User: What surface does this binder cover? The target is a lipocalin family protein from Flavobacteriaceae, and the binder is an 82-residue minibinder.

Target: MKQIIIVLSAFILLSCNQNHKKEDLLGTWDIVSSIDIETGEVEEFPESDEELLAEFKSDSLYLIENSNPTNVFSWRINRDTLFLNEADTVYIKELTADKLVVEYDFIGMIRLELKKRKQ

Starting binder: SELKMKKNKLATLFGYIMLPLIILLIKMRKFRKKAEEAGGSDEEVIKELIKEREEIKRMIKKLEIGIEQYEKLMEEIIEMMQ

This is the structural model for those sequences.
Amino acid sequence: MKQIIIVLSAFILLSCNQNHKKEDLLGTWDIVSSIDIETGEVEEFPESDEELLAEFKSDSLYLIENSNPTNVFSWRINRDTLFLNEADTVYIKELTADKLVVEYDFIGMIRLELKKRKQ
Amino acid sequence: SELKMKKNKLATLFGYIMLPLIILLIKMRKFRKKAEEAGGSDEEVIKELIKEREEIKRMIKKLEIGIEQYEKLMEEIIEMMQ
């Protein structure tokens, strides 16, 4: 019993601190929610009509609104950290084949949830 | 160089400002649409509109702070170039 709990606890800790791979980020992601962590205010974004996308290309990350790129960042990744324009950091909290959760500081900590677009 | 780093920070902050600005536009359109659809004295709709106005107000205040940070960076960059 005690040994199993210790092993499971260590496994959970390793999972929280995994290295993320660049290729897992590549592609187009729908931004589906934004949470201000300090206030708990949540914004959920409806599908297609008000498209709000993040597109990761090899060296550029685009923020896209209704098919129009509104901004571009250079980006690179190290472990759980995404560096934008070599000037700021975004923390990757979760990355799976179809889900991305990031946190960054803009007048308080913001959490974004993104869903991979199939294409 | 320090100047290049501040220019990079300015570009990044611009992107950080753009997201809540887009959110603000979405919230403002939602408010207008709900107000247009409602009758003048629906008490529940009025409560919802008041709540939505407060959310918009908080977002505007956040954007004001971000724009002030942007202006400060612009001034610092100009000073470093002189």

Model: Its two helices cover strands and loops that mix acidic and hydrophobic side chains. The first lies across the target's Phe45, Leu52, Asn85, Asp88 and Phe106, while the second meets the target's Asp36, Glu41 and Ile107. Every structure and outcome here is a computed prediction, with nothing measured in a lab.

User: Say what methionine in place of Tyr16, with alanine in place of Ile23, does to the binder's interaction with the target.

Model: In the first helix, Tyr16 rests on the target's Asp88, Tyr104 and Phe106, and Ile23 on its Glu43 and Phe45. The pair loosens the predicted interaction. Met16 keeps only Tyr104, while Ala23 keeps its partners with less bulk, so reduced packing may be responsible.

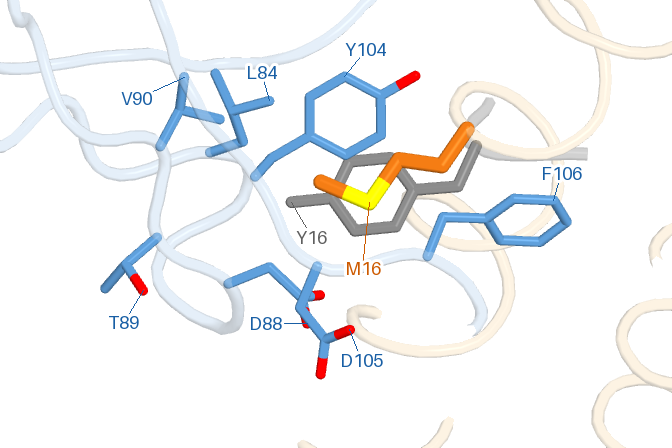
Methionine in place of Tyr16, with the old side chain gray, the new one orange, and target residues including Asp88, Tyr104 and Phe106 blue. These views use one predicted model apiece and draw its polar contacts as dashes; the text counts only contacts that most of the models share.

User: Do alanine in place of Ile60 and lysine in place of Gly66 sacrifice binding strength?

Model: In the second helix, Ile60 has no steady partner and Gly66 grazes the target's Phe106 and Ile107. Yes, predicted strength is sacrificed. Lys66 presses on that loop, while the first helix gains some contacts but loses those of Met5, Asn8 and Leu13, suggesting a shifted binder.

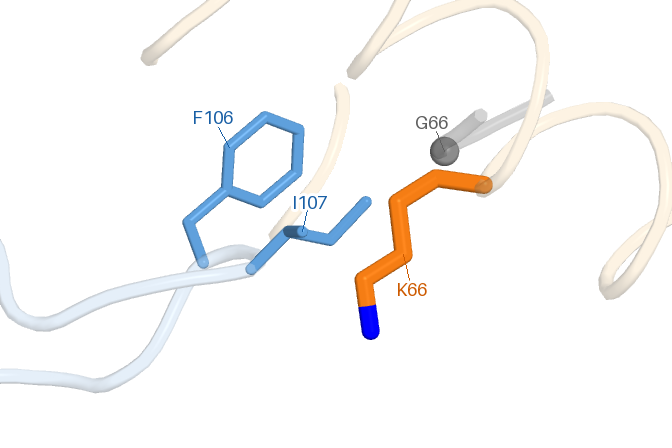
Lysine in place of Gly66, beside the target's Phe106 and Ile107.

User: Do tyrosine in place of Thr12 and histidine in place of Lys27 weaken the interaction?

Model: Thr12 hydrogen-bonds to the target's Asn85, and Lys27 forms a salt bridge with its Glu43. Yes, the modelled interaction weakens greatly. The binder cannot be placed reliably, so crowding at position 12 and a lost charge pair are only possibilities.

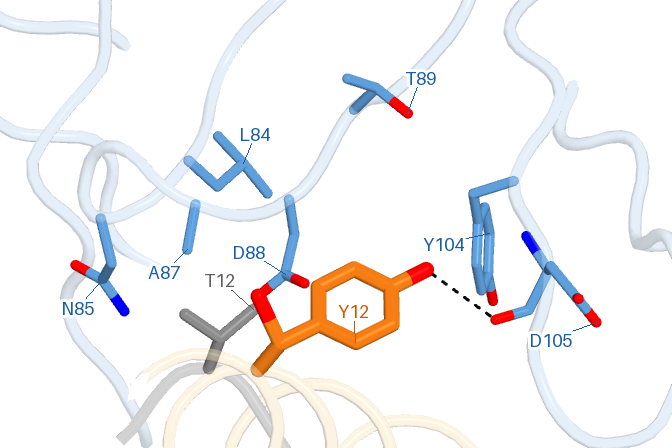
Tyrosine in place of Thr12, near the target's Leu84, Asn85 and Asp88.

User: Any binding benefit from aspartate in place of Glu55 and arginine in place of Lys62?

Model: Glu55 sits near the target's like-charged Glu41 and Glu43. Lys62 pairs with the target's Asp36 and leans on its Phe106 and Ile107. There is no benefit; the pair is a predicted liability. Asp55 withdraws from the acids, and Arg62 keeps the bridge, trading Phe106 packing for hydrogen bonds to the loop backbone. These contacts don't explain the decline.

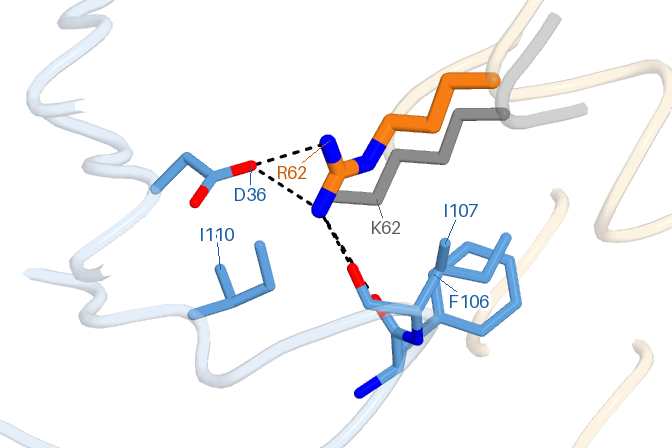
Arginine in place of Lys62, with the target's Asp36, Phe106 and Ile107.

User: Are serine in place of Gly15 and isoleucine in place of Leu19 a gain-of-affinity pair?

Model: Gly15 skims the target's Leu63, Asn71 and Phe73, and Leu19 sits against its Leu52 and Leu112. No, predicted affinity falls sharply. No dependable bound arrangement emerges. Perhaps this close-fitting stretch of helix has little room for an added side chain or different branching.

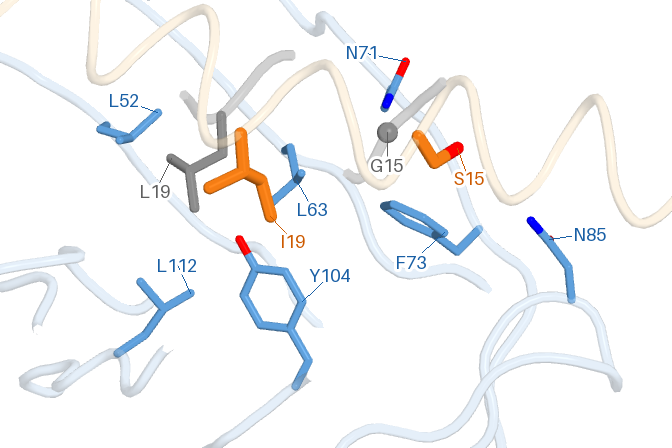
Serine in place of Gly15 and isoleucine in place of Leu19, near the target's Leu52, Phe73 and Leu112.

User: Say what histidine in place of Thr12 and threonine in place of Tyr16 do to the interaction.

Model: Thr12 bonds to the target's Asn85, and Tyr16 covers its Asp88, Tyr104 and Phe106. The predicted interaction loosens severely. The new contacts are uncertain, but a ring at 12 could crowd the surface while a short residue at 16 leaves a gap.

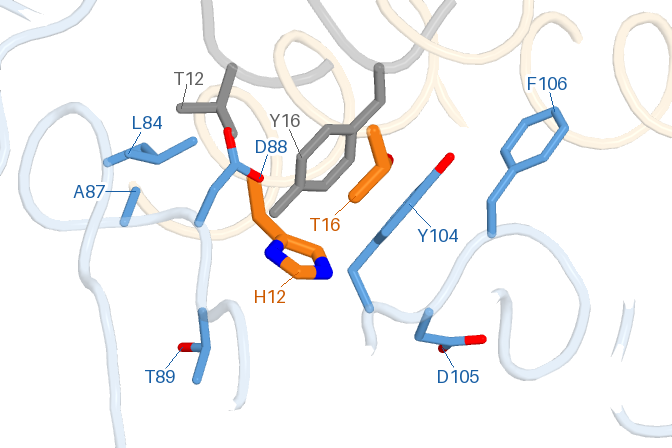
Histidine in place of Thr12 and threonine in place of Tyr16, near the target's Asp88, Tyr104 and Phe106.

User: Does histidine in place of Thr12 sacrifice strength alongside serine in place of Ile22?

Model: Thr12 has its hydrogen bond, and Ile22 lies against the target's Leu52 and Glu65. Yes, a great deal of predicted strength goes, and the binder's position is unresolved. A ring at 12 is a recurring suspect, though serine also removes hydrophobic bulk.

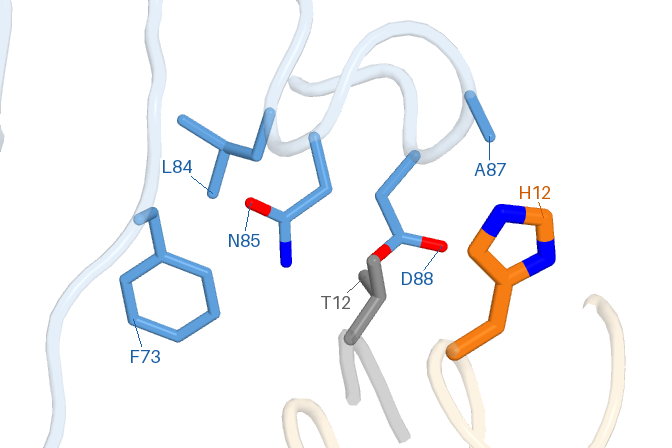
Histidine in place of Thr12, among the target's Phe73, Asn85 and Asp88.

User: Do isoleucine in place of Leu13 and isoleucine in place of Lys62 weaken the interaction?

Model: Both original residues touch the target's Phe106, and Lys62 also reaches its Asp36 and Ile107. Yes, the computed interaction weakens. The isoleucines only brush the loop and the Asp36 salt bridge disappears, either of which could account for it.

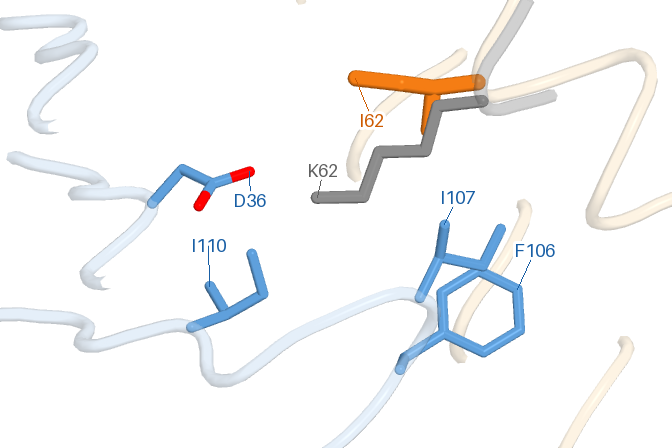
Isoleucine in place of Lys62, near the target's Asp36, Phe106 and Ile107.

User: Any benefit from methionine in place of Leu13 and glutamate in place of Ile23?

Model: Leu13 meets the target's Phe106, and Ile23 its Glu43 and Phe45. None: this design carries a large predicted penalty. Met13 loses hold of the target. Glu23 stays on Phe45 and hydrogen-bonds to the target's Ser34, but its charge probably suits neither an aromatic ring nor an acidic neighbourhood.

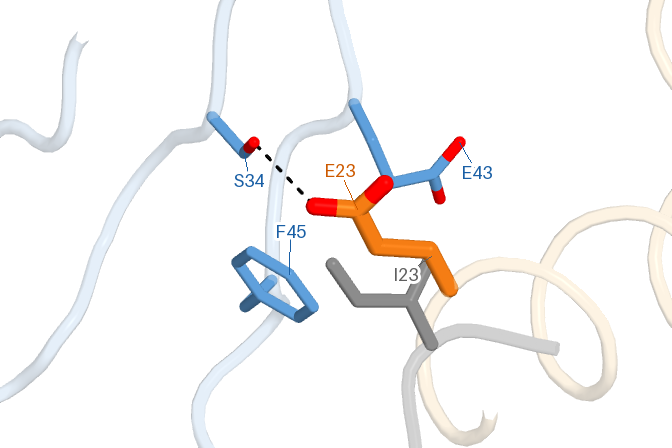
Glutamate in place of Ile23, with the target's Ser34, Glu43 and Phe45.

User: Do lysine in place of Tyr16 and lysine in place of Met59 gain affinity?

Model: Tyr16 lies on the target's Asp88, Tyr104 and Phe106, while Met59, in the second helix, has no lasting contact. Yes, predicted affinity improves, and this design replaces the start as the running best. Lys16 still touches Phe106, forms a salt bridge with Asp88 and bonds to the backbone of the target's Asp105. Lys59 pairs with the target's Glu43. Matching these acids likely helps, though neither mutation can be credited alone.

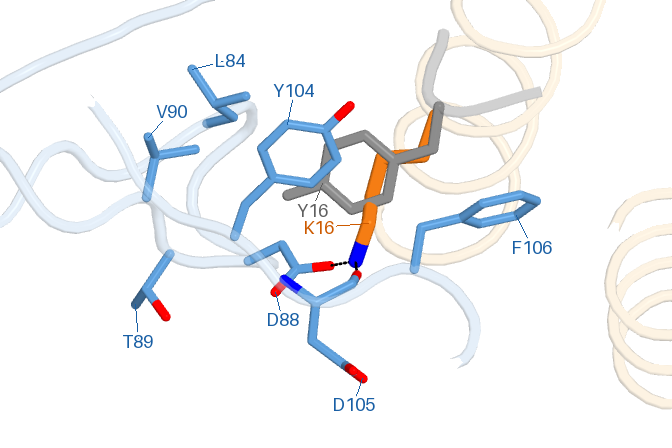
Lysine in place of Tyr16, with the target's Asp88, Asp105 and Phe106.

User: On that running best, say what alanine in place of Lys9 and arginine in place of Lys27 do.

Model: Lys9 just reaches the target's Ala87, and Lys27 bridges to its Glu43. The modelled interaction loosens. Both replacements keep those contacts, so the cause is unclear.

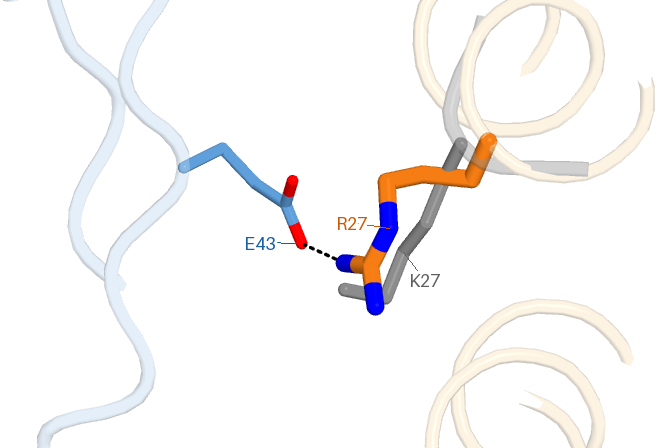
Arginine in place of Lys27, beside the target's Glu43.

User: Do glutamine in place of Asn8 and asparagine in place of Ile26 sacrifice strength?

Model: Asn8 bonds to the backbone of the target's Asn85, and Ile26 rests on its Phe45 and Glu50. Yes, expected strength drops. Gln8 touches Asn85 without the bond. Asn26 leaves Phe45 to hydrogen-bond with the target's Glu43, which loses its salt bridge to the binder's Lys59. The new bond probably cannot repay these losses.

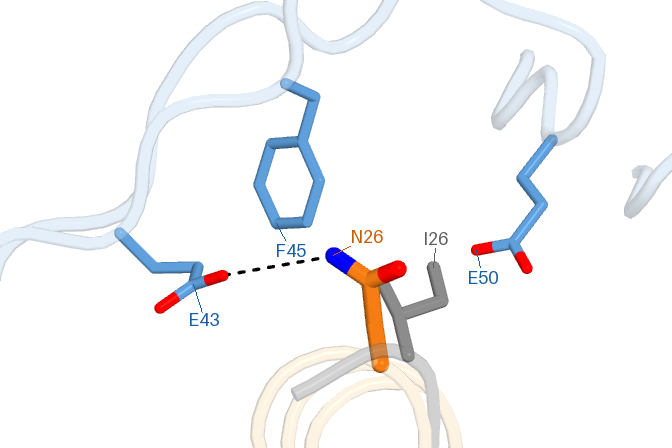
Asparagine in place of Ile26, near the target's Glu43, Phe45 and Glu50.

User: Do glycine in place of Phe14 and arginine in place of Lys16 weaken the interaction?

Model: Phe14 now only grazes the target's Asn71, while Lys16 engages its Asp88, Asp105 and Phe106. Yes, the predicted interaction weakens. Gly14 touches nothing steadily. Arg16 keeps the salt bridge and adds a backbone bond to the target's Thr89, but leaves Phe106, and the binder's Thr12 loses its hydrogen bond. Those losses may matter, as may glycine's tendency to destabilize helices.

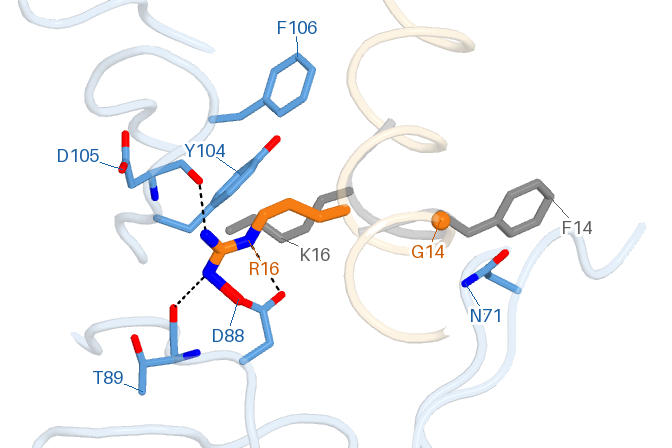
Glycine in place of Phe14 and arginine in place of Lys16, with the target's Asn71, Asp88 and Phe106.

User: Any benefit from valine in place of Ala11 and phenylalanine in place of Thr12?

Model: Ala11 brushes the target's Asn85, while Thr12 bonds to it and touches the target's Asp88. None; they are a predicted liability. Val11 remains peripheral. Phe12 settles against the target's Leu84, Ala87 and Asp88 but cannot make the hydrogen bond, again suggesting that a small polar residue fits better.

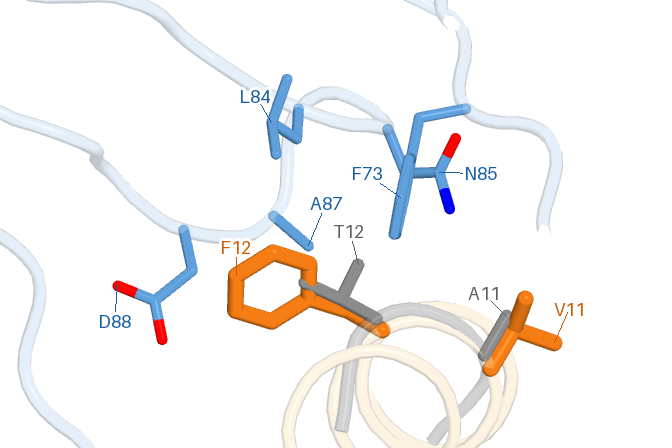
Valine in place of Ala11 and phenylalanine in place of Thr12, near the target's Leu84, Asn85 and Asp88.

User: Are alanine in place of Pro20 and leucine in place of Ile65 a gain-of-affinity pair?

Model: Pro20, within the first helix, touches the target's Phe106, and Ile65, in the second, its Ile107. Yes, predicted affinity improves greatly, and both mutations join the running best. Each keeps its partner. The binder's Asn8, Thr12 and Leu13 gain packing on the target's Asn85, Phe73 and Phe106 respectively, though some packing elsewhere goes. Proline disrupts helices, so alanine may let this one seat better, but leucine's share cannot be separated.

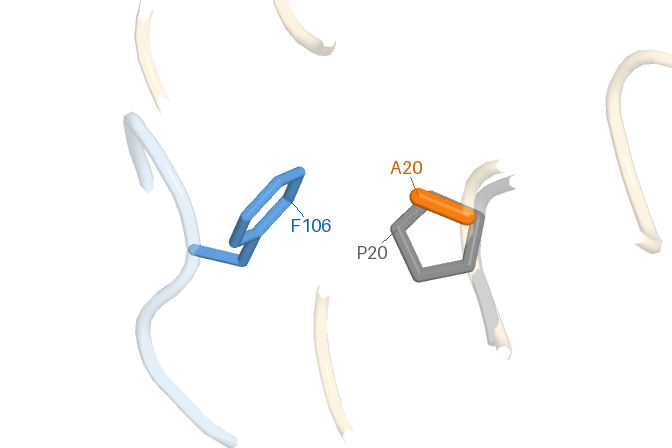
Alanine in place of Pro20, beside the target's Phe106.

User: Say what arginine in place of Lys16 and valine in place of Ile77 do to that design.

Model: Lys16 contacts the target's Asp88, Tyr104, Asp105 and Phe106, while Ile77 has no steady partner. The computed interaction loosens. Val77 stays clear of the target, and Arg16 again keeps the salt bridge but gives up Phe106. That hints that shape matters here as well as charge.

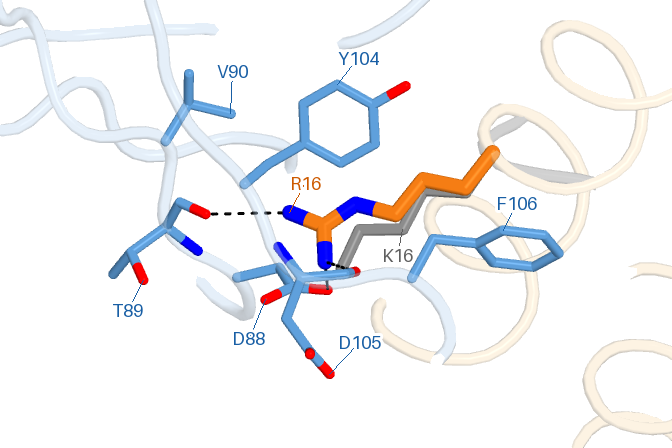
Arginine in place of Lys16, with the target's Asp88, Thr89 and Phe106.

User: Do tyrosine in place of Ile26 and tyrosine in place of Lys27 sacrifice strength?

Model: Ile26 sits on the target's Phe45, and Lys27 pairs with its Glu43. Yes, predicted strength is sacrificed. The tyrosines touch the same partners, but the salt bridge goes, as does the bond from the binder's Lys30 to the backbone of the target's Glu44. Those polar losses are a plausible cause.

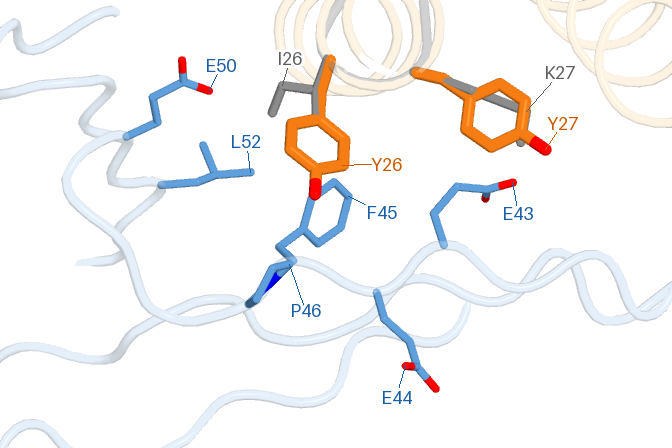
Tyrosines in place of Ile26 and Lys27, near the target's Glu43, Glu44 and Phe45.

User: Which design is best overall?

Model: The one with lysines in place of Tyr16 and Met59, alanine in place of Pro20 and leucine in place of Ile65. It is predicted to bind far better than the start, with a confidently modelled interface.

Final binder: SELKMKKNKLATLFGKIMLALIILLIKMRKFRKKAEEAGGSDEEVIKELIKEREEIKRKIKKLELGIEQYEKLMEEIIEMMQ

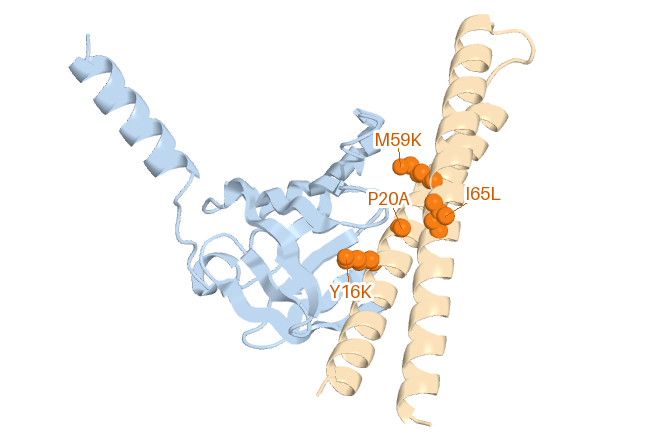
The whole final complex, with the target pale blue, the binder pale orange and side chains that differ from the start as orange spheres.

User: What does this target want from a binder?

Model: The predictions favor positive charges facing its acids: the binder's Lys16 at the target's Asp88, Lys27 and Lys59 at its Glu43, Arg58 at its Glu41, and Lys62 at its Asp36. They also favor hydrophobic cover, with the binder's Leu13, Ile17, Ala20 and Leu65 on the target's Phe106 and Ile107, and the binder's Leu19, Ile22, Ile23 and Ile26 over the target's Leu52 and Phe45. Compact polar side chains at binder positions 8 and 12 hydrogen-bond to the target's Asn85.

Because the mutations come in pairs, rules for single binder positions are inferences. The predictions lean against rings at 12, proline at 20, polar replacements at 22, 23 and 26, and altering Gly15 and Leu19 together. They also favor lysine at 16, 27 and 62, where designs carrying arginine fare worse even with the salt bridge intact.